# Designing a nanobody against TrkA

The target is the potassium transporter protein TrkA, or possibly one domain of it. The site spans several strands and their adjoining loops.

Target sequence: MELLKSELPGVGMKYQLETKAGSNFIIVHHEDGRREIYCSDPEDQESLIFIAELEDEECMLLSSIIGGWNER

Starting nanobody: EVQLVESGGGLVQAGGSLRLSCAASGFSIRRFVMGWYRQAPGKQRVVVASIFIAGSRDYPDSVKGRFTISRDNAKNTVYLQMNSLKPEDTAVYYCAKYNLASDDNVSHWGQGTQVTVSS

A model of the two together, with the target as the first chain:
């Protein structure tokens, strides 16, 4: 598992996370505050599958749900 | 083979407009982030527009409000509409295909098209 963080010029920041199970997520933080989530297409790793575009509030909720913080 | 072919450049007076086209082949643009860069004489190549798969678009402050990137997935073509052109916009403009899954962001470049803005 590796987390890669890099600047995406004119856009903001790119984060790339390869999970232990082999999923490859690409997360884009636009300078205007929008977040986009992609994963690599397992049949064509150069192409992307769009998952979601999220605003700040939606990102906070999603991260809380994934981490289990709003569950007991 | 991936190819990107820019067209639509030329000479224009300050305040004028141009529309650049980037015809892509060898891949489907709908599954990639695409962008426009420019390189002025003696300077490094810099981004002026990006368009994401769901249609989100990004611009540096120097062109925001004047330049618009768009795509036509059916024609496999990316466009750059440039309005209110200034002499400082003079540059070779390049189409870019991103590969965000790699360490490098831009995987392929077009040949470039010259835009010259006279005062």
């Amino acid at each position: 598992m590796e987390l890669l963080k890099s600047e995406l010029p004119g856009v903001g920041m790119k984060y790339q996370l390869e999970t232990k199970a082999g999923s490859n997520f690409i997360i884009v933080h636009h300078e205007d505050g929008r977040r986009e989530i992609y994963c690599s297409d397992p049949e064509d790793q150069e192409s992307l599958i769009f998952i979601a575009e999220l605003e700040d509030e939606e990102c906070m909720l999603l991260s809380s749900i994934i981490g289990g913080w709003n569950e007991r | 083979e991936v190819q990107l072919v820019e067209s639509g450049g030329g000479l224009v007076q300050a305040g004028g407009s141009l529309r650049l086209s980037c015809a892509a082949s060898g891949f489907s643009i709908r599954r990639f982030v695409m962008g426009w860069y420019r390189q002025a004489p003696g300077k490094q190549r810099v981004v002026v527009a990006s368009i994401f798969i769901a249609g989100s678009r990004d611009y540096p402050d120097s062109v925001k409000g004047r330049f618009t990137i768009s795509r036509d997935n059916a024609k496999n073509t990316v466009y750059l509409q440039m309005n209110s052109l200034k002499p400082e916009d003079t540059a070779v403009y390049y189409c870019a295909k991103y590969n965000l899954a790699s360490d490098d962001n831009v995987s392929h470049w077009g040949q470039g098209t010259q835009v010259t803005v006279s005062s």

Every structure and effect here comes from a model's assessment of the predicted interface, not from measurement. Each step edits the reference, the best design so far. Numbering runs sequentially along each chain; edited residues are the binder's, and their contact partners are the target's.

## CDR3 and the neighbouring loops

Problem 1. Arg31 forms a salt bridge with target Asp41, Ala54 touches Phe50, and Ala101's backbone hydrogen-bonds to Gln16. Would Arg31→Lys, Ala54→Arg and Ala101→Asn give a better binder?

Solution. Yes, a better predicted binder, which becomes the reference. Lys31 loses the bridge, Arg54 still touches Phe50, and Asn101 adds hydrogen bonds to target Asn24, Ser40 and the Gln45 backbone. These may explain the gain, though no edit is isolated.

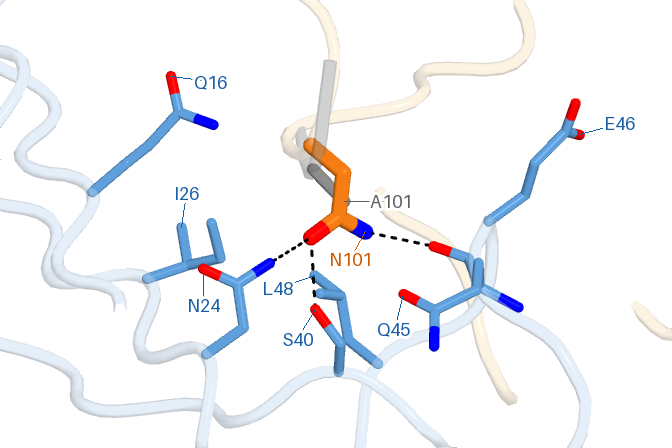
Ala101→Asn, old side chain gray and new orange, with target residues including Asn24 and Ser40 in blue. Here and below, any dashes link polar atoms that lie close in one sampled model; the text counts only contacts that most of the models share.

Problem 2. Phe32 lies against target Glu46 and Ser47, Ser56 hydrogen-bonds to Arg34, and Asn101 makes the bonds just described. How do Phe32→His, Ser56→Tyr and Asn101→Leu rate?

Solution. Harmful, the model predicts. His32 and Tyr56 find new hydrogen bonds and Leu101 touches target Ile26, but Asn101's bonds disappear, as does binder Asp58's salt bridge with Arg34. The losses probably outweigh the gains.

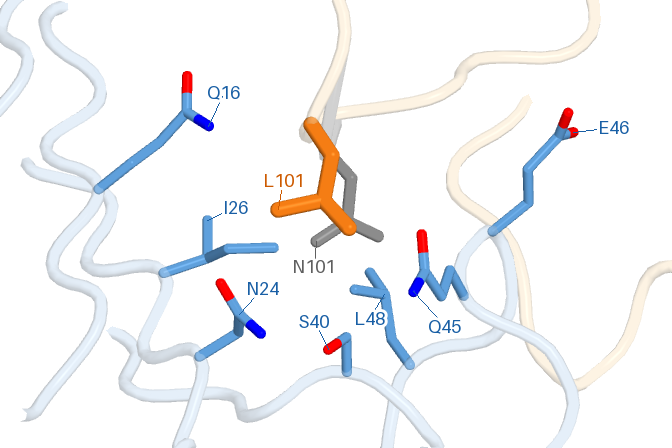
Asn101→Leu beside target Ile26 and Gln45.

## CDR2 and the charged contacts

Problem 3. Phe52 covers target Val11, Val28, His30 and Tyr38, Arg54 touches Phe50, and Ser56 bonds to Arg34. Do Phe52→His, Arg54→Ser and Ser56→Gly weaken binding?

Solution. Yes, predicted binding is far weaker. The model cannot place the binder reliably, so lost nonpolar packing is only a plausible cause.

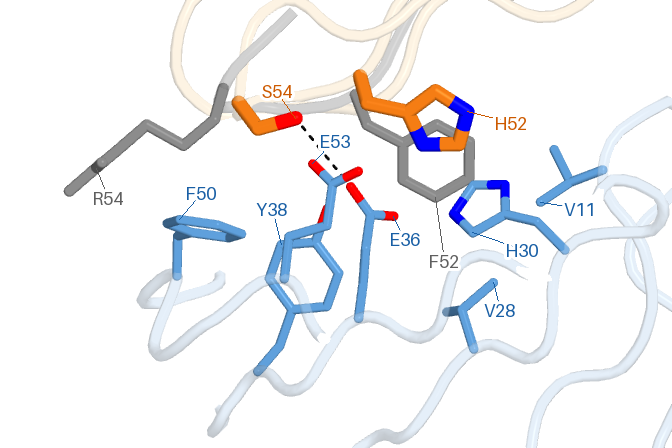
Phe52→His and Arg54→Ser near target Val28, Tyr38 and Phe50.

Problem 4. Asp58 pairs with target Arg34 and Lys97 with Glu46, while Asp103 grazes Leu4 and Gln16. Any penalty from Asp58→Leu, Lys97→Asn and Asp103→Leu?

Solution. Yes, a large predicted penalty. No dependable arrangement emerges, perhaps because the complementary charges help orient the binder.

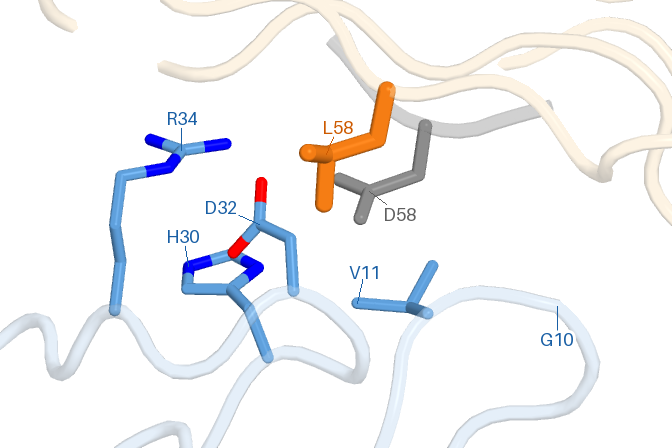
Asp58→Leu near target His30 and Arg34.

## Binder positions 101 and 32

Problem 5. Asn101 hydrogen-bonds to target Gln16, Asn24, Ser40 and Gln45. Would Asn101→Phe improve the binder?

Solution. Yes, predicted binding improves, and this becomes the reference. Phe101 trades those bonds for packing against target Asn24, Ile26, Ser40, Glu46 and Leu48, while binder Ile53 gains Phe50. Despite its polar residues, this patch apparently suits a broad ring that covers Ile26 and Leu48.

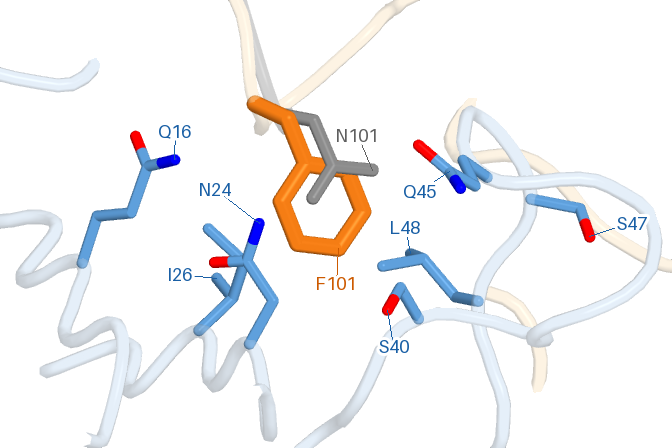
Asn101→Phe among target Asn24, Ile26 and Leu48.

Problem 6. Phe32 touches target Glu46 and Ser47, Arg54 meets Phe50, and Phe101 covers the Ile26 patch. How do Phe32→Tyr, Arg54→Ala and Phe101→Thr rate?

Solution. Harmful, by prediction. Tyr32 adds a hydrogen bond to target Asp44 and Ala54 still reaches Phe50, but Thr101 offers only a backbone bond to Gln16. Losing the ring's packing is the likeliest cause.

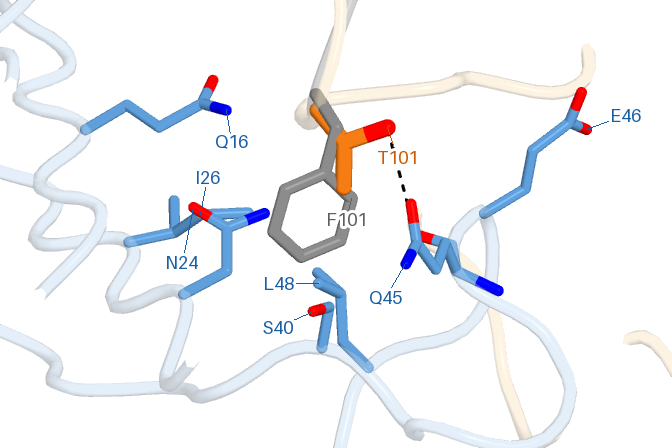
Phe101→Thr near target Gln16, Ile26 and Leu48.

Problem 7. Phe32 rests on target Glu46 and Ser47. Does Phe32→Tyr alone weaken binding?

Solution. Not weaker, just about equivalent in the model, so the reference stays. The new bond to target Asp44 apparently adds little, which points to the other edits behind the previous step's loss.

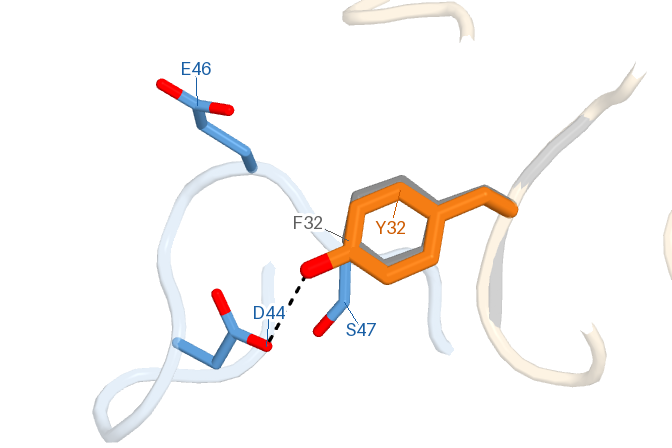
Phe32→Tyr beside target Asp44, Glu46 and Ser47.

## The periphery

Problem 8. Arg57 bonds to target Arg34 through its backbone. Any penalty from Arg57→Thr?

Solution. None predicted, and no bonus either, so it is not kept. Binder Ser56 loses a bond to target Glu36, but Thr57 preserves the backbone bond, which presumably needs no particular side chain.

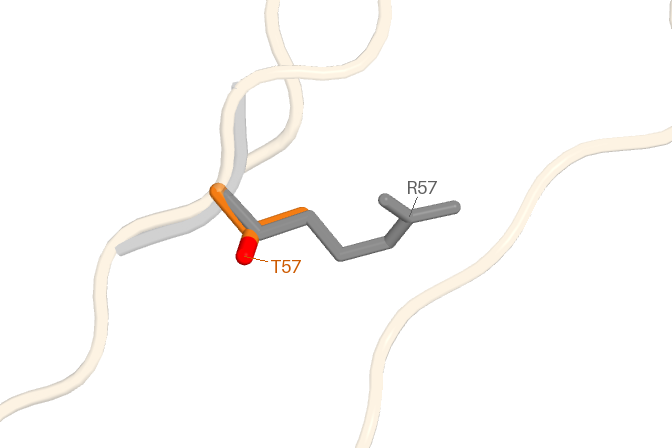
Arg57→Thr, with no target residue close enough to draw.

Problem 9. Ser28 has no consistent target contact. Would Ser28→Thr give a better binder?

Solution. No, about equivalent by prediction, and the reference stays. Binder Lys31 gains a salt bridge with target Asp41, but Thr28 remains unengaged, which may explain the indifference.

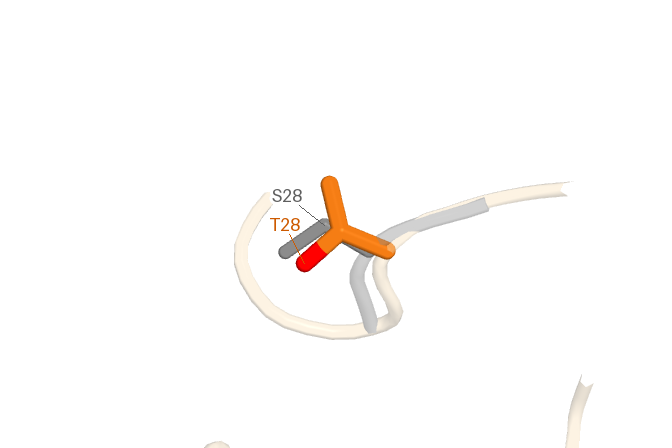
Ser28→Thr, with no target residue near enough to show.

## Across the target's strands

Problem 10. Asp58 contacts target Val11, His30 and Arg34, Asn99 touches Glu46, and Phe101 covers the Ile26 patch. How do Asp58→Asn, Asn99→Tyr and Phe101→Tyr rate?

Solution. Very harmful, the model predicts. Neutral Asn58 loses the Arg34 salt bridge, Tyr99 still touches Glu46, and Tyr101 keeps most of the packing while bonding to the target backbone. The missing charge is a reasonable suspect, though either tyrosine could contribute.

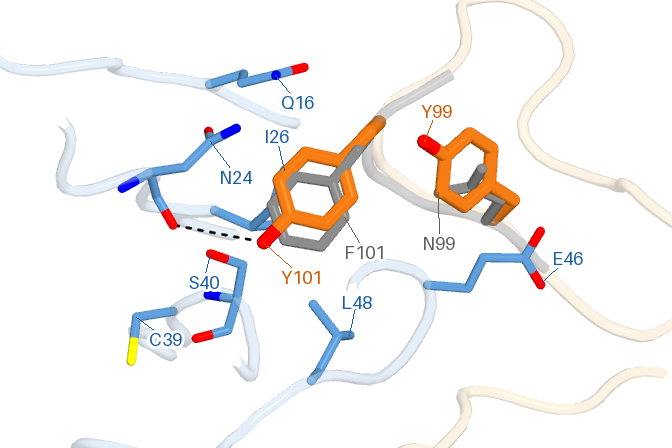
Phe101→Tyr and Asn99→Tyr near target Asn24, Ser40 and Glu46.

Problem 11. Lys31 contacts target Ser47 and Leu48, Phe52 covers the Val28 patch, and Ile53 touches Tyr38, Leu48 and Phe50. Do Lys31→Val, Phe52→Met and Ile53→Val weaken binding?

Solution. Yes, predicted binding is weaker. Val31 preserves its contacts, but Met52 exchanges target Val11 for Glu36, and Val53 loses Phe50. Reduced hydrophobic coverage may be responsible.

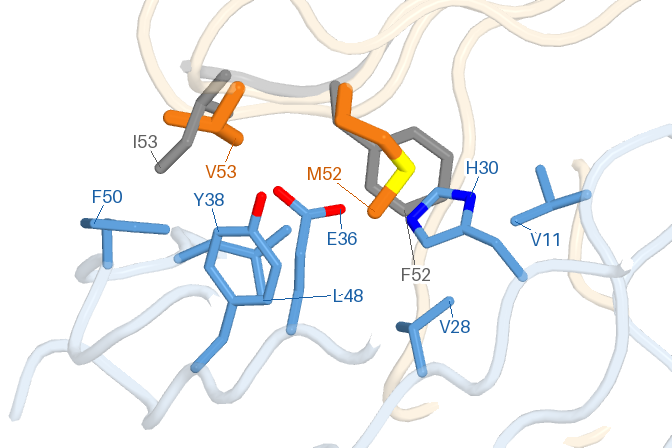
Phe52→Met and Ile53→Val near target Val11, Tyr38 and Phe50.

Problem 12. Ser50 grazes target Val11, Arg54 touches Phe50, and Ser56 bonds to Arg34 and Glu36. Any penalty from Ser50→Ile, Arg54→Gly and Ser56→Asn?

Solution. Neither penalty nor bonus is predicted, and the reference stays. Ile50 settles against target Gly10 and Val11, and Asn56 adds a bond to Glu53, while packing against Pro9 and Phe50 fades. These changes may cancel.

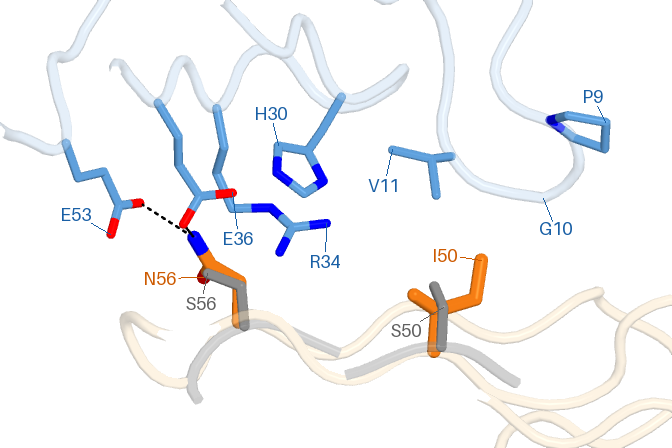
Ser56→Asn and Ser50→Ile near target Val11, Arg34 and Glu53.

Problem 13. Arg54 touches target Phe50, Lys97 pairs with Glu46, and Asn105 contacts Leu8 and Lys14. Would Arg54→Met, Lys97→Glu and Asn105→Met improve the binder?

Solution. No, it is predicted to be worse. Met54 keeps Phe50, Glu97 loses the salt bridge, and Met105 trades the Lys14 hydrogen bond for contact with target Pro9. Reversing the charge near acidic Glu46 plausibly hurts.

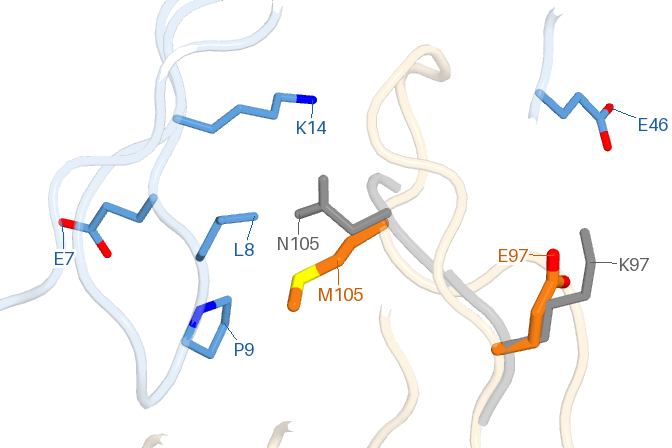
Asn105→Met and Lys97→Glu near target Lys14 and Glu46.

## CDR1 and the target's acidic loop

Problem 14. Ile29 has no lasting contact, Phe32 touches target Glu46 and Ser47, and Ile53 meets Tyr38, Leu48 and Phe50. How do Ile29→Phe, Phe32→Tyr and Ile53→Leu rate?

Solution. Beneficial, by prediction, and all enter the reference. Phe29 stays unengaged, Tyr32 bonds to target Asp44 and the Ser47 backbone, and Leu53 loses Phe50. Binder Lys31 gains target Asp41, and Phe101 gains Gln16. Since Tyr32 alone is neutral, the combination may subtly reposition the loops.

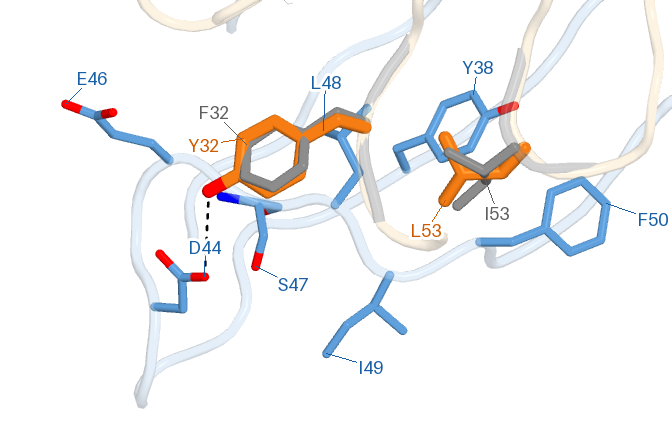
Phe32→Tyr and Ile53→Leu near target Tyr38, Asp44 and Ser47.

Problem 15. Ser28 now brushes target Asp44. Does Ser28→Thr weaken binding here?

Solution. Not weaker, just about equivalent by prediction, and it is not kept. Thr28's contact is equally marginal, probably too slight to matter.

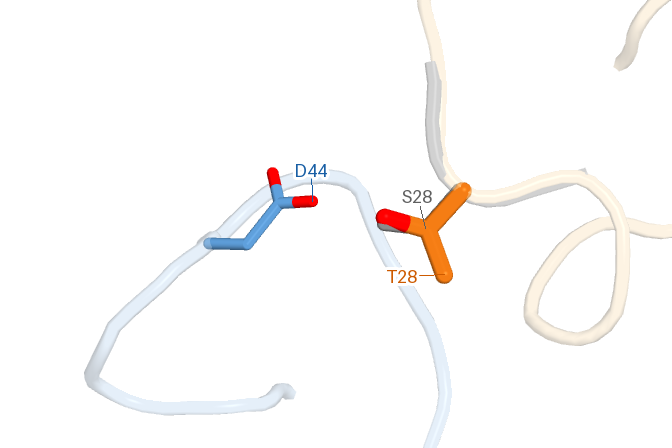
Ser28→Thr beside target Asp44.

Problem 16. Tyr32 engages target Asp44, Glu46 and Ser47; Leu100 touches Leu8, Lys14, Ile26 and Leu48; Ser102's backbone bonds to Lys14. Any penalty from Tyr32→Glu, Leu100→Val and Ser102→Gln?

Solution. Yes, a predicted penalty. Gln102 keeps the backbone bond, but Glu32 bonds only to Ser47, and shorter Val100 loses packing against Leu8 and Lys14. Both reduced coverage and negative charge beside an acidic loop could hurt.

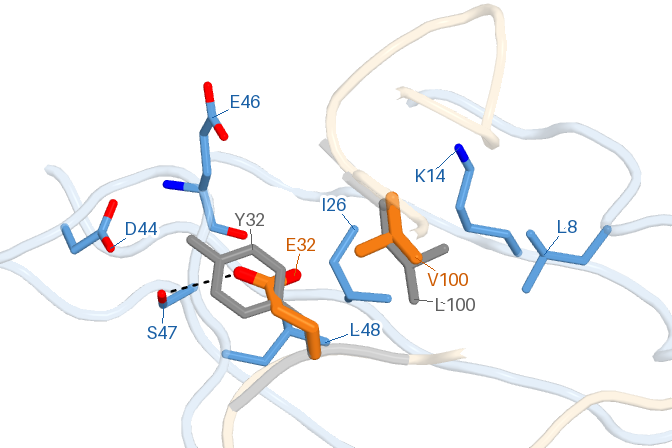
Leu100→Val and Tyr32→Glu near target Leu8, Asp44 and Glu46.

## The CDR2 face

Problem 17. Phe52 covers the target's Val28 patch, Leu53 touches Tyr38 and Leu48, and Asp58 pairs with Arg34. Would Phe52→Ser, Leu53→Phe and Asp58→Glu give a better binder?

Solution. No, a far worse one is predicted, with no trustworthy placement. Removing the Phe52 ring may contribute, but there are no contacts to confirm it.

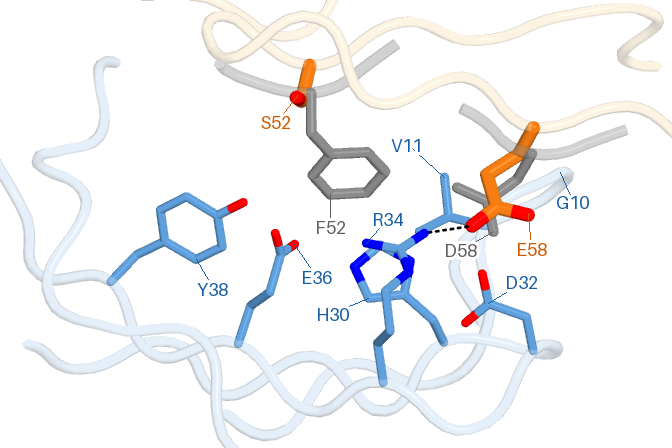
Asp58→Glu and Phe52→Ser near target Val11, His30 and Arg34.

Problem 18. Phe52 touches target Val11, Val28, His30 and Tyr38, Ser56 bonds to Arg34, and Asp103 has no stable partner. How do Phe52→Tyr, Ser56→Ala and Asp103→Glu rate?

Solution. Harmful, in the model. Tyr52 loses Val11, Ala56 trades its bond for contact with His30, and Glu103 stays unengaged. Binder Asp58 also loses its salt bridge, suggesting that disruption around target Arg34 matters.

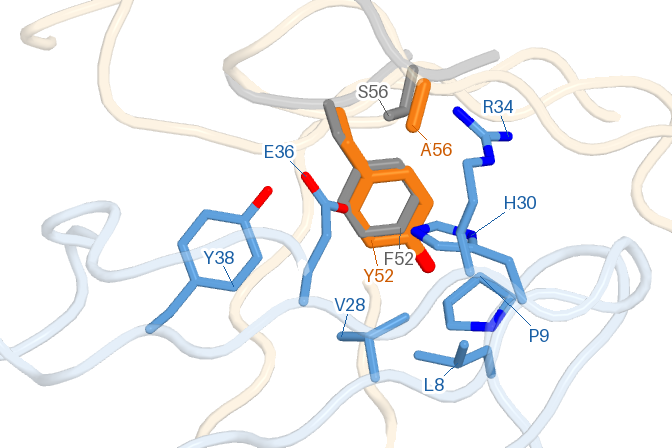
Phe52→Tyr and Ser56→Ala near target His30, Arg34 and Tyr38.

Problem 19. Leu53 touches target Tyr38 and Leu48, Arg54 meets Phe50, and Phe101 covers the Ile26 patch. Do Leu53→Pro, Arg54→Pro and Phe101→Gln weaken binding?

Solution. Yes, predicted binding is weaker. The prolines retain those contacts, but Gln101 only touches target Ile26 and bonds to the Gln45 backbone. Lost ring packing is a likely cause, and the prolines may also strain their loop.

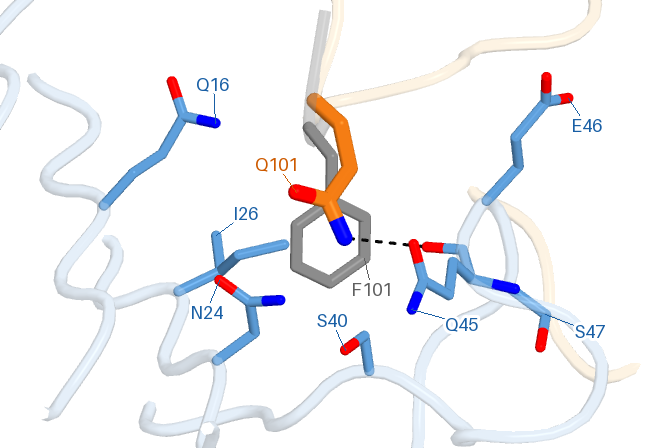
Phe101→Gln near target Ile26 and Gln45.

## The whole interface

The best design comes from step 14 and is predicted to bind far better than the start. It carries Ile29→Phe, Arg31→Lys, Phe32→Tyr, Ile53→Leu, Ala54→Arg and Ala101→Phe.

Final sequence: EVQLVESGGGLVQAGGSLRLSCAASGFSFRKYVMGWYRQAPGKQRVVVASIFLRGSRDYPDSVKGRFTISRDNAKNTVYLQMNSLKPEDTAVYYCAKYNLFSDDNVSHWGQGTQVTVSS

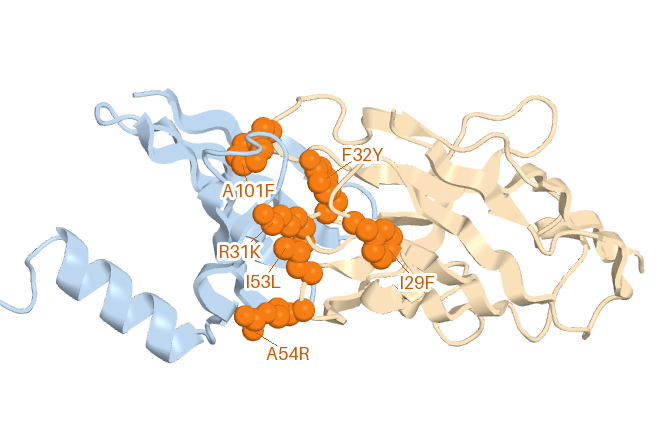
The final complex, target pale blue and binder pale orange, with side chains that differ from the start as orange spheres.

The predictions favor hydrophobic coverage of the target's strands. The clearest case is binder Phe101 over target Ile26 and Leu48, the only improvement traced to a single edit. Combined edits also support keeping Phe52 over Val11, Val28, His30 and Tyr38, with leucines at binder positions 53 and 100.

Around that core, they favor complementary polar partners: binder Asp58 and a hydrogen-bonding residue at 56 for target Arg34, and binder Lys97 for target Glu46. Binder Tyr32 appears in a gain only alongside Phe29 and Leu53, while positions 28 and 57 tolerate threonine.

They disfavor designs that shrink the core side chains or make them polar, remove the charges at binder 58 or 97, or bring acidic residues toward target Asp44 and Glu46, although these warnings rest largely on combined edits. An extra hydrogen bond alone does not ensure better predicted binding.